# Reading a minibinder interface, mutation by mutation

A leucine sits at the centre of the binding site on our target, a Mor transcription activator domain-containing protein from Roseospira navarrensis. The starting design, a 65-residue minibinder, gathers side chains from its first and third helices around it.

Target sequence: MFLDDLPSIAERRRLGIYVSDVENCVAERFGEAVARQLIRACGGQTILLPRQARPKHKVAVAVGLPVLAALIEHYGAPQSIYIPVPSRWRYDVRLRRAIMANPGATNADIGSVAGCSERAVRRCRASMRAAGLNPPAAASCSVAKRNQETTSWPT

Starting binder: SLLGLSDEALKKKMPYTLVDYAENEEFEKLDKAIDEFFSVYREKGLSVDPVKNMKDQLYDMYVDQ

This is the structural model for those sequences.
Amino acid sequence: MFLDDLPSIAERRRLGIYVSDVENCVAERFGEAVARQLIRACGGQTILLPRQARPKHKVAVAVGLPVLAALIEHYGAPQSIYIPVPSRWRYDVRLRRAIMANPGATNADIGSVAGCSERAVRRCRASMRAAGLNPPAAASCSVAKRNQETTSWPT
Amino acid sequence: SLLGLSDEALKKKMPYTLVDYAENEEFEKLDKAIDEFFSVYREKGLSVDPVKNMKDQLYDMYVDQ
């Protein structure tokens, strides 16, 4: 369904892609499949956390009473919490994977692979660096101008 | 009493009041409190959607389908 191709939490962290606190909490204790099922069933909704977990609760019906109890423990009760839905992630994943997988490629080459402009690639690298990630450095066409004795094309 | 609360205080008080009545099986008090929160939210010009959302979830959990 709409989450079928969503990368693992570990990969999203390596790529600097947001993972909600709700997804992290549930995945840590019950696995990522259970966290995704919670998002499928309750995503985009505001969920009331009662003091005691109850079987008829929407979370309990969808993913089990232990998951509801864990949310109550983690967030405290009584209160309402919002269940975030990952959005606009397919493009970001594709681009960041291309950056990480192609050390030594030019930004233009990566843009061709990811289906975006060279400027979008440069902006993405800058965003990853600002987030404290270490994306591979881009190859430069100006290297060809300085080192004409070597190949102008990365191989 | 509820009308005298700030909007923020009102919003914090609602889950405590309604969940406590529901968990203690005081369903007549629950119904009256829900009606009072609807009235106060309307009087203050607040969206009543949070009151309806809480009512629906409490009824699903504590009142037989």
């Amino acid at each position: 369904m709409f989450l079928d191709d969503l990368p693992s939490i570990a990969e999203r962290r390596r790529l600097g892609i947001y993972v909600s606190d709700v997804e992290n909490c549930v995945a840590e204790r019950f696995g990522e499949a259970v966290a995704r099922q919670l998002i499928r069933a309750c995503g985009g909704q505001t969920i009331l956390l009662p003091r005691q977990a109850r079987p008829k609760h929407k979370v309990a019906v969808a993913v089990g009473l232990p998951v509801l109890a864990a949310l109550i423990e983690h967030y405290g009760a009584p209160q309402s919490i919002y269940i975030p839905v990952p959005s606009r992630w397919r493009y970001d994943v594709r681009l960041r994977r291309a950056i990480m997988a192609n050390p030594g490629a030019t930004n233009a080459d990566i843009g061709s692979v990811a289906g975006c402009s060279e400027r979008a690639v440069r902006r993405c690298r800058a965003s990853m660096r600002a987030a404290g990630l270490n994306p591979p450095a881009a190859a430069s066409c100006s290297v060809a101008k300085r080192n004409q004795e070597t190949t102008s094309w990365p191989t | 009493s509820l009308l005298g609360l700030s909007d923020e205080a009102l919003k914090k008080k609602m889950p405590y009041t309604l969940v406590d009545y529901a968990e203690n099986e005081e369903f007549e008090k629950l119904d009256k409190a829900i009606d009072e929160f609807f009235s106060v939210y309307r009087e203050k010009g607040l969206s009543v959607d949070p009151v309806k959302n809480m009512k629906d979830q409490l009824y699903d959990m504590y009142v037989d389908q």

That leucine is target L48, on a strand with T46 and I47. Nearby target loops supply P50, R51, R54, K56, H57 and P78, mixing nonpolar surface with positive charge. All structures and binding effects described here are predicted by a model, and none is an experimental measurement.

Each variant is made from the best design so far, called the current lead, and compared with it. The starting design is the first lead.

## 1. E43K

Q: Binder E43, in helix 2, has no steady contact with the target. What happens when lysine reverses its charge?

A: The mutation is predicted to weaken binding greatly and is dropped. The binder can no longer be placed reliably on the target. Direct contacts do not explain this, though a less negative binder may be less suited to a site rich in arginine and lysine.

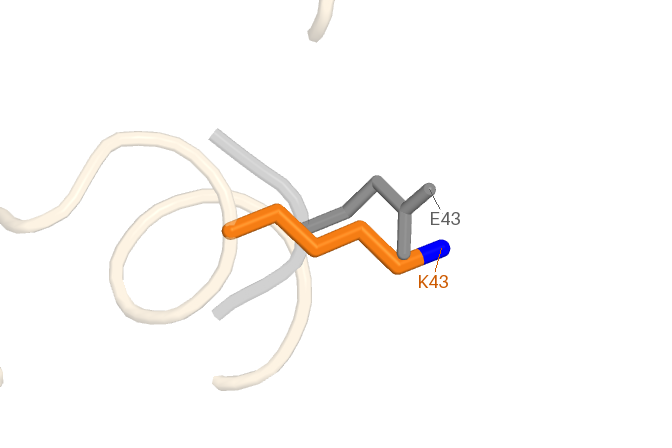
E43K, with no target residue near enough to draw; close-ups show the old side chain in gray, the new one in orange and target residues in blue. Each close-up shows one of several predicted models, with close polar atoms joined by dashes; the text goes by what most predictions agree on, which may be fewer bonds.

## 2. E23D and N53S

Q: Binder E23, in helix 1, lies against target R51 and hydrogen-bonds to its backbone. N53, in helix 3, hydrogen-bonds to the backbone of target T46. What if both are shortened?

A: Predicted binding is much weaker, so the current lead stays. No dependable bound structure emerges. Shorter side chains may fall short of their backbone partners, but the two effects cannot be separated.

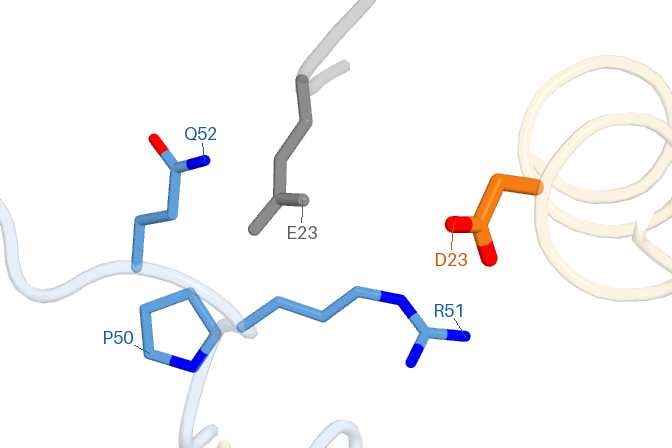
E23D, overlaid on the earlier design's pose, beside target P50, R51 and Q52.

## 3. Y62H

Q: Binder Y62, in helix 3, rests against target R54. How does the smaller ring of histidine fare?

A: It is predicted to weaken binding and is not kept. The binder's position becomes uncertain. A broad aromatic face makes a good partner for arginine, and histidine probably offers less of that interaction.

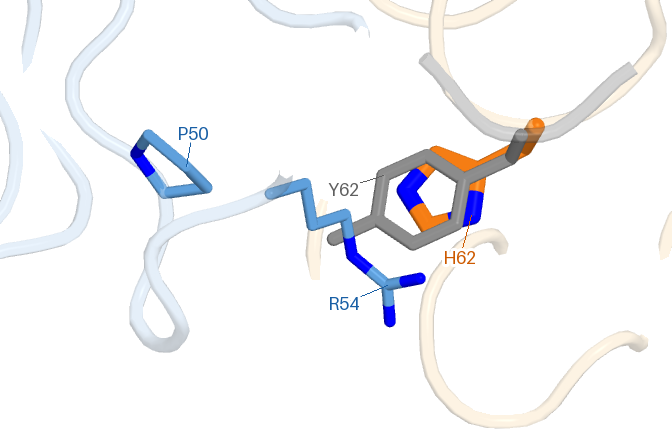
Y62H with target P50 and R54.

## 4. M61F

Q: Binder M61, in helix 3, nestles among target L48, P50, R54 and H57, and its backbone hydrogen-bonds to R54. What does phenylalanine do here?

A: A large loss of binding is predicted, and M61 stays. The model finds no convincing placement. Both residues are hydrophobic, so shape is the likely problem: methionine can bend into a space that a rigid ring may not fit.

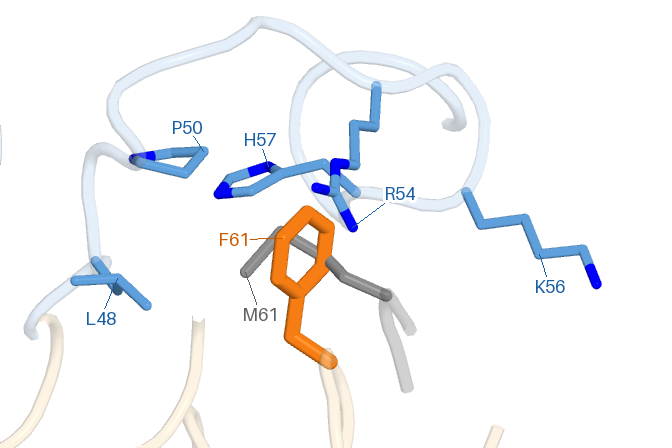
M61F among target L48, P50, R54, K56 and H57.

## 5. E23Q

Q: Binder E23 contacts target R51 and bonds to its backbone. What follows if glutamine keeps the length but removes the charge?

A: Binding is predicted to weaken sharply, and the variant is discarded. Its bound arrangement is unresolved. Because this mutation stands alone and changes shape so little, it suggests that negative charge beside R51 matters.

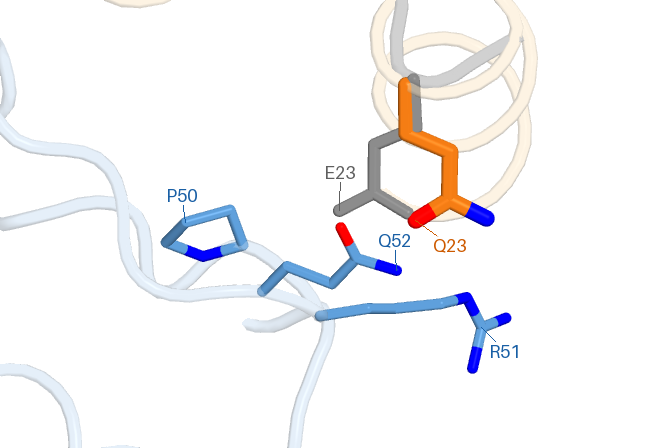
E23Q, superimposed on the earlier design's pose, near target P50, R51 and Q52.

## 6. E28K and M61E

Q: Binder E28, in helix 2, has no regular target partner, while M61 touches target L48, P50, R54 and H57. What comes of lysine at 28 and glutamate at 61?

A: The pair is predicted to weaken binding severely and is left behind. No reliable complex results. Burying a carboxylate near leucine and proline is probably costly, and the charge reversal at 28 may also contribute.

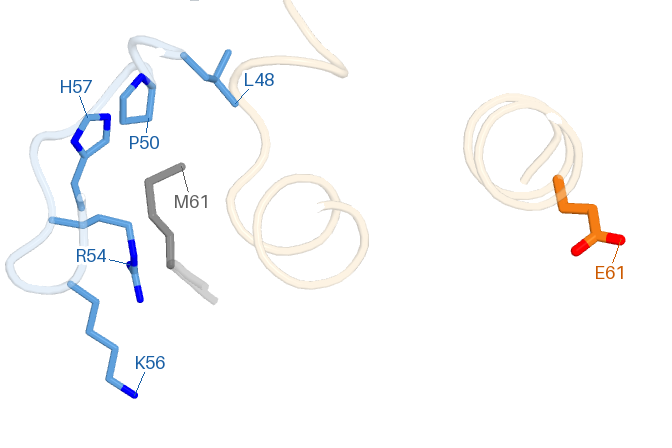
M61E, laid onto the earlier design's pose, with target L48, P50, R54, K56 and H57.

## 7. Y62A

Q: The ring of binder Y62 lies against target R54. What is the effect of trimming it to alanine?

A: The model predicts far weaker binding, so tyrosine remains. The variant has no well-defined docking position. A methyl group presumably cannot cover R54, which fits the milder loss with histidine, where a ring is still present.

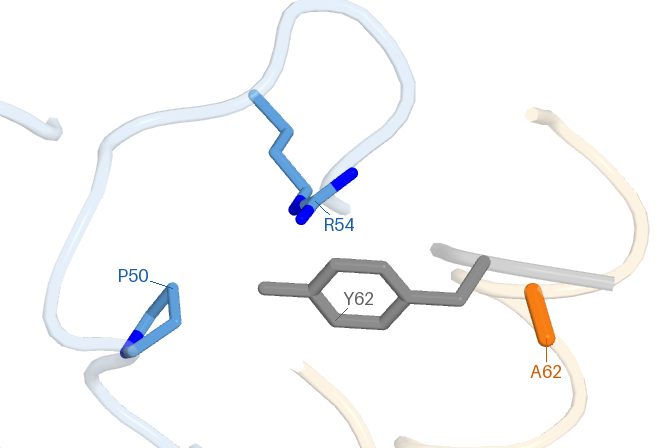
Y62A beside target P50 and R54.

## 8. D20E and L58F

Q: Binder D20, in helix 1, forms a salt bridge with target R51, and L58, in helix 3, touches target L48. What if each grows while keeping its general chemistry?

A: Predicted binding falls steeply, and neither mutation is kept. The new contacts cannot be read with confidence. Glutamate may misalign the salt bridge, or phenylalanine may crowd L48.

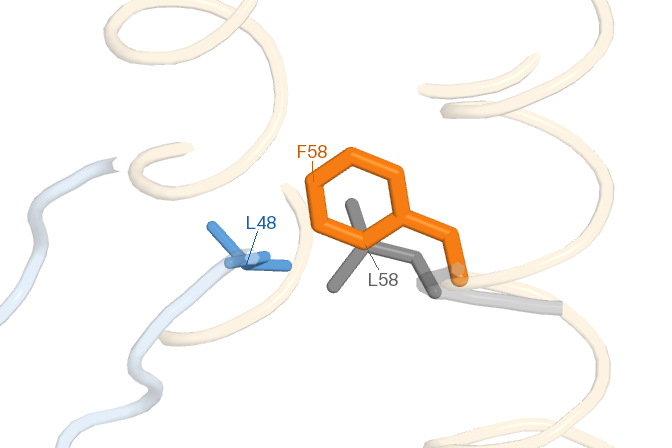
L58F next to target L48.

## 9. P15E

Q: Binder P15, in helix 1, sits against target P78. How does glutamate compare?

A: It is predicted to strengthen binding, and this variant becomes the current lead. E15 lies along target Q79 and hydrogen-bonds to S80, including its backbone. These polar contacts may explain the gain. So may the removal of proline, which lacks the amide hydrogen used in helical hydrogen bonds.

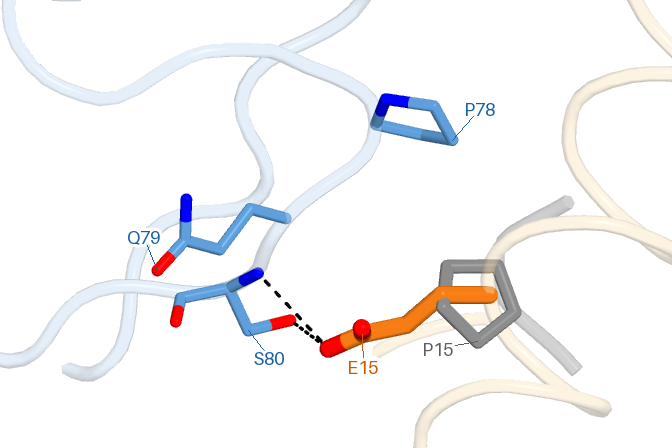
P15E with target P78, Q79 and S80.

## 10. A9E and M61E

Q: Binder A9, in helix 1, makes no lasting target contact, whereas M61 fills the space between target L48, P50, R54 and H57. What if both become glutamate?

A: Together they are predicted to weaken binding greatly, leaving the current lead in place. E9 finds no steady partner. E61 retains only H57 and loses the backbone bond to R54, although the backbone of binder D60 gains a hydrogen bond to target K56. Putting charge into a partly nonpolar space is the likeliest cause.

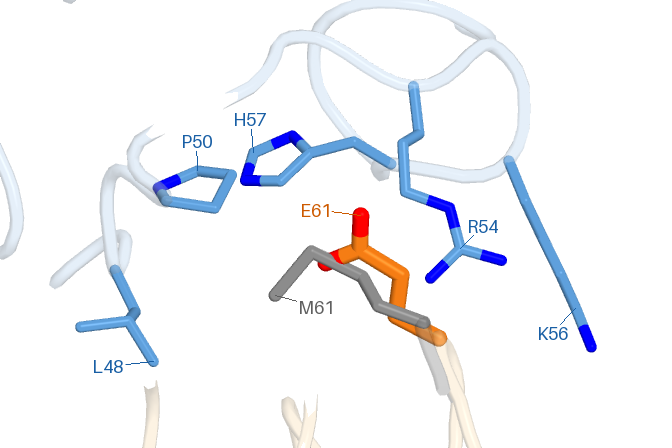
M61E among target L48, P50, R54, K56 and H57.

## 11. E15S and L58Y

Q: Binder E15 engages target Q79 and S80, and L58 leans on target L48. What do serine and tyrosine do in their places?

A: Much weaker binding is predicted, and the pair is set aside. The model cannot settle on a complex. Serine may miss the bonds to S80, but this result also echoes the variant containing L58F, hinting that an aromatic ring is too bulky at 58.

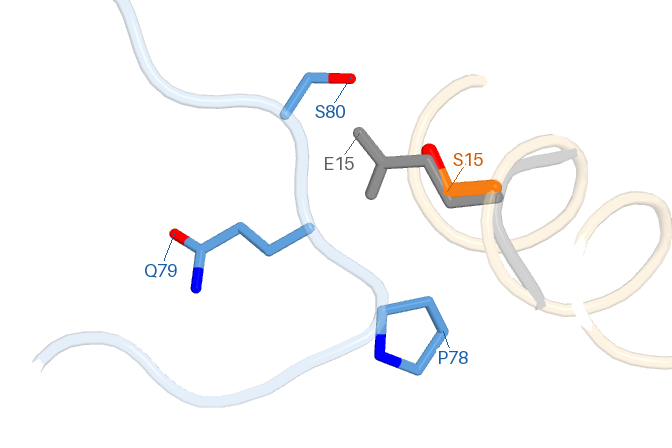
E15S, overlaid on the earlier design's pose, near target P78, Q79 and S80.

## 12. E8Y and E15T

Q: Binder E8, in helix 1, has no steady target contact, while E15 touches target Q79 and bonds to S80. What happens with tyrosine at 8 and threonine at 15?

A: This combination is predicted to strengthen binding, and both mutations enter the current lead. Y8 also lacks a steady contact. T15 gives up the S80 bonds and settles against target P78, so those bonds are evidently dispensable. Threonine's methyl group may suit the proline ring, but neither mutation can be credited alone.

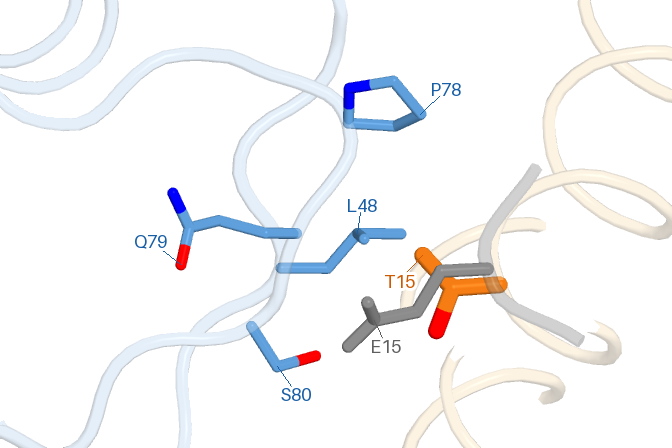
E15T with target L48, P78, Q79 and S80.

## 13. Y16W and M61V

Q: Binder Y16, in helix 1, touches target P78, and M61 spans target L48, P50, R54 and H57. What results from enlarging the first and shortening the second?

A: Binding is predicted to weaken substantially, so neither is adopted. W16 still meets P78. V61 keeps R54 and H57 but loses L48, P50 and the backbone bond to R54. Valine's short reach is a plausible cause, though tryptophan may carry its own cost.

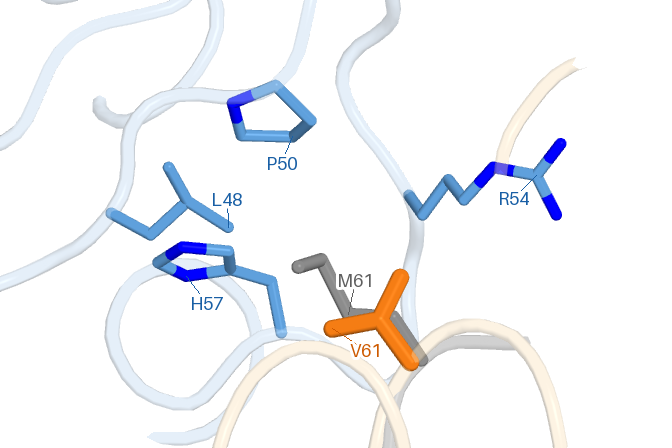
M61V beside target L48, P50, R54 and H57.

## 14. Y16V and M61W

Q: Now the size changes are reversed. What if binder Y16, on target P78, shrinks to valine while M61, between target L48 and H57, grows to tryptophan?

A: The prediction is a large drop in binding, and the current lead holds. No trustworthy bound structure is available. Tryptophan may overfill the space at 61, as phenylalanine seems to, while valine may cover too little of P78.

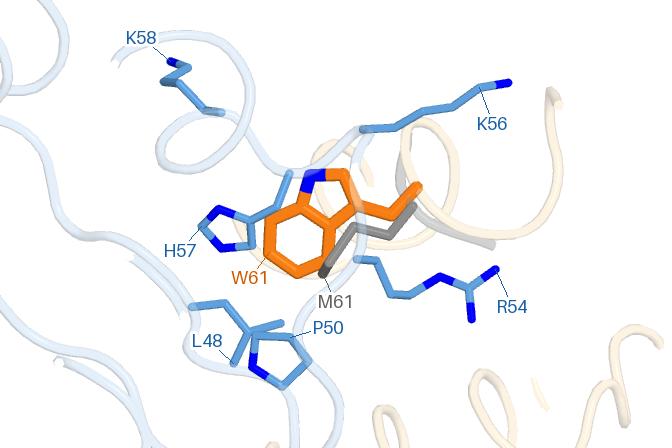
M61W among target L48, P50, R54, K56, H57 and K58.

## 15. M61I and D64E

Q: Binder M61 contacts target L48, P50, R54 and H57, while D64, in the loop after helix 3, only grazes target K56. How do isoleucine and glutamate fare?

A: Predicted binding is essentially unchanged, and the current lead is retained. I61 keeps only its packing with R54 and H57, and the backbone of E64 hydrogen-bonds to K56. That bond may offset a loss at 61, or isoleucine may simply be adequate. Valine has the same partners in a much poorer variant, so contacts at 61 alone do not explain the difference.

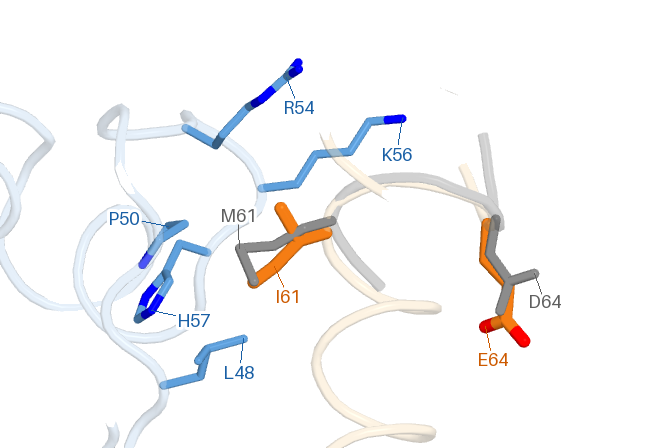
M61I and D64E with target L48, P50, R54, K56 and H57.

## 16. V19D and D60Y

Q: Binder V19, in helix 1, bridges target L48 and P78. D60, in helix 3, just brushes target K56. What do aspartate at 19 and tyrosine at 60 bring?

A: They are predicted to weaken binding drastically and are not carried forward. The binder's placement is unreliable. A charge between two nonpolar target residues is the natural suspect, and the tyrosine's own effect remains unknown.

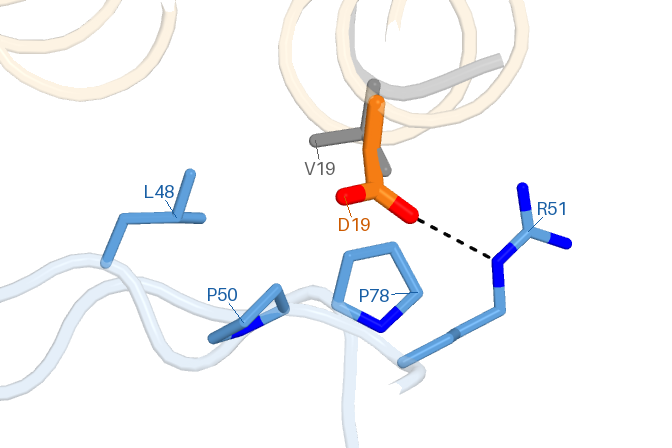
V19D near target L48, P50, R51 and P78.

## 17. F38L and D60F

Q: Binder F38, in helix 2, has no consistent target contact, and D60 hardly reaches target K56. What happens with leucine at 38 and phenylalanine at 60?

A: Stronger binding is predicted, making this variant the current lead. L38 has no steady target partner either, but F60 lies against K56 and H57. Its ring probably adds useful packing against lysine's hydrocarbon chain and the histidine ring. An effect of F38L within the binder cannot be excluded.

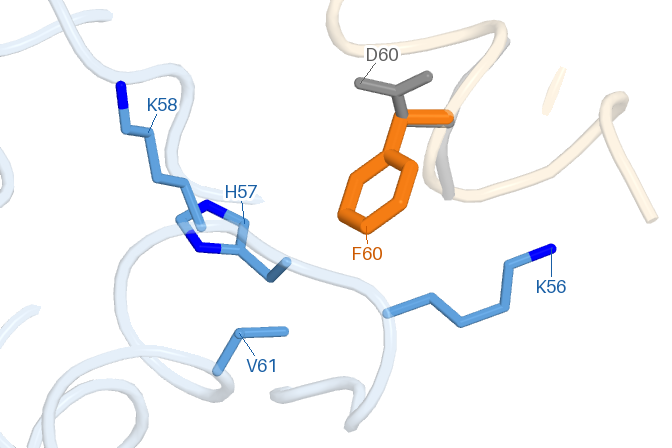
D60F with target K56, H57, K58 and V61.

## 18. F60R and Y62Q

Q: Binder F60 covers target K56 and H57, and Y62 meets target R54. What if both rings give way to polar side chains?

A: The exchange is predicted to weaken binding greatly, so both rings stay. R60 only skims target K56 and K58, and Q62 has no steady contact. Binder M61 also loses target L48 and its backbone bond to R54, while E23 gains a bond to the backbone of target R51. Lost ring packing, perhaps with repulsion between R60 and the lysines, seems to loosen this end of helix 3.

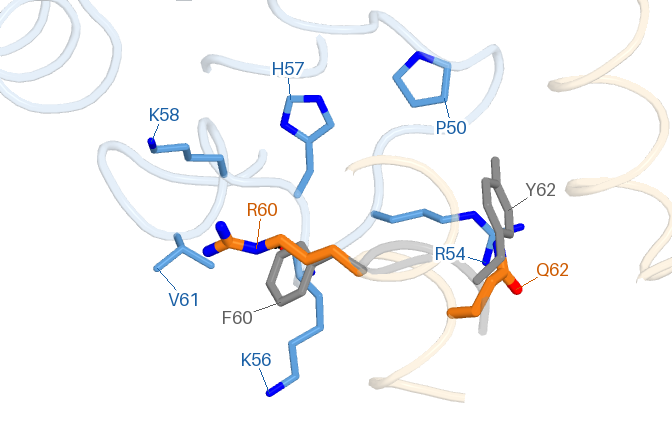
F60R and Y62Q with target P50, R54, K56, H57, K58 and V61.

## 19. T15W and V19I

Q: Binder T15 touches target P78, and V19 touches target L48 and P78. What is the effect of enlarging both?

A: Predicted binding is far weaker, and the variant is dropped. W15 shifts to target Q79 and S80, while I19 keeps valine's partners. The contacts do not readily explain so large a loss, though extra bulk may disturb how helix 1 sits.

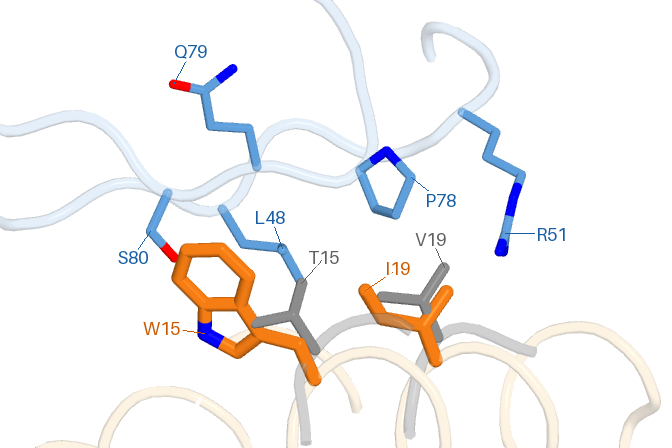
V19I and T15W with target L48, R51, P78, Q79 and S80.

## The resulting design

The best design is variant 17, which carries E8Y, P15T, F38L and D60F relative to the start. It is predicted to bind far more strongly than the starting design, and its interface is modelled with confidence.

Final binder: SLLGLSDYALKKKMTYTLVDYAENEEFEKLDKAIDEFLSVYREKGLSVDPVKNMKDQLYFMYVDQ

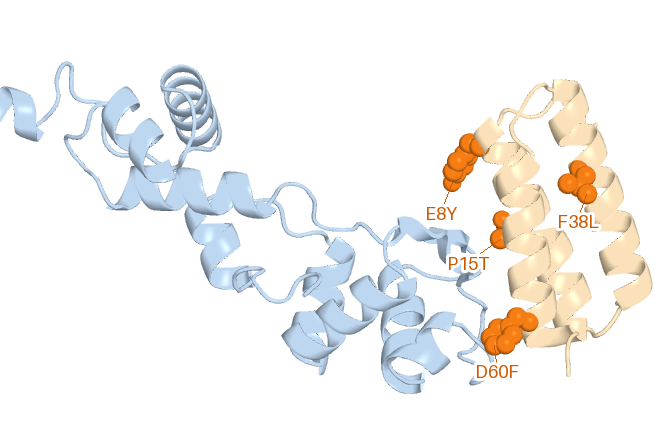
The whole final complex, with the target in pale blue, the binder in pale orange and side chains that differ from the start as orange spheres.

## What this target wants from a binder

The predictions favor a closely fitted nonpolar centre. Binder V19, M54, L58 and M61 surround target L48, while binder Q57 hydrogen-bonds to the backbone of target T46 and L48. M54 and Q57 are never varied, so their roles rest on the modelled structure alone. Position 61 suits a flexible methionine, with isoleucine tolerated alongside D64E.

On helix 1, the predictions favor acidic D20 and E23, which both form salt bridges with target R51 in the final design, and T15 and Y16 against target P78. Position 15 has room for change, since glutamate and threonine each appear in an improved variant. On helix 3, aromatic rings are favored against the target's basic loop: F60 on K56 and H57, and Y62 on R54.

Single mutations argue against a rigid ring at 61, a smaller side chain at 62, removing the charge at 23, and even reversing the charge at 43, away from the interface. Paired mutations give more tentative warnings against negative charge at 19 or 61, aromatic bulk at 15 or 58, and positive charge at 60. Overall, the predictions favor aliphatic side chains around target L48, acids beside R51, and aromatic faces along R54, K56 and H57.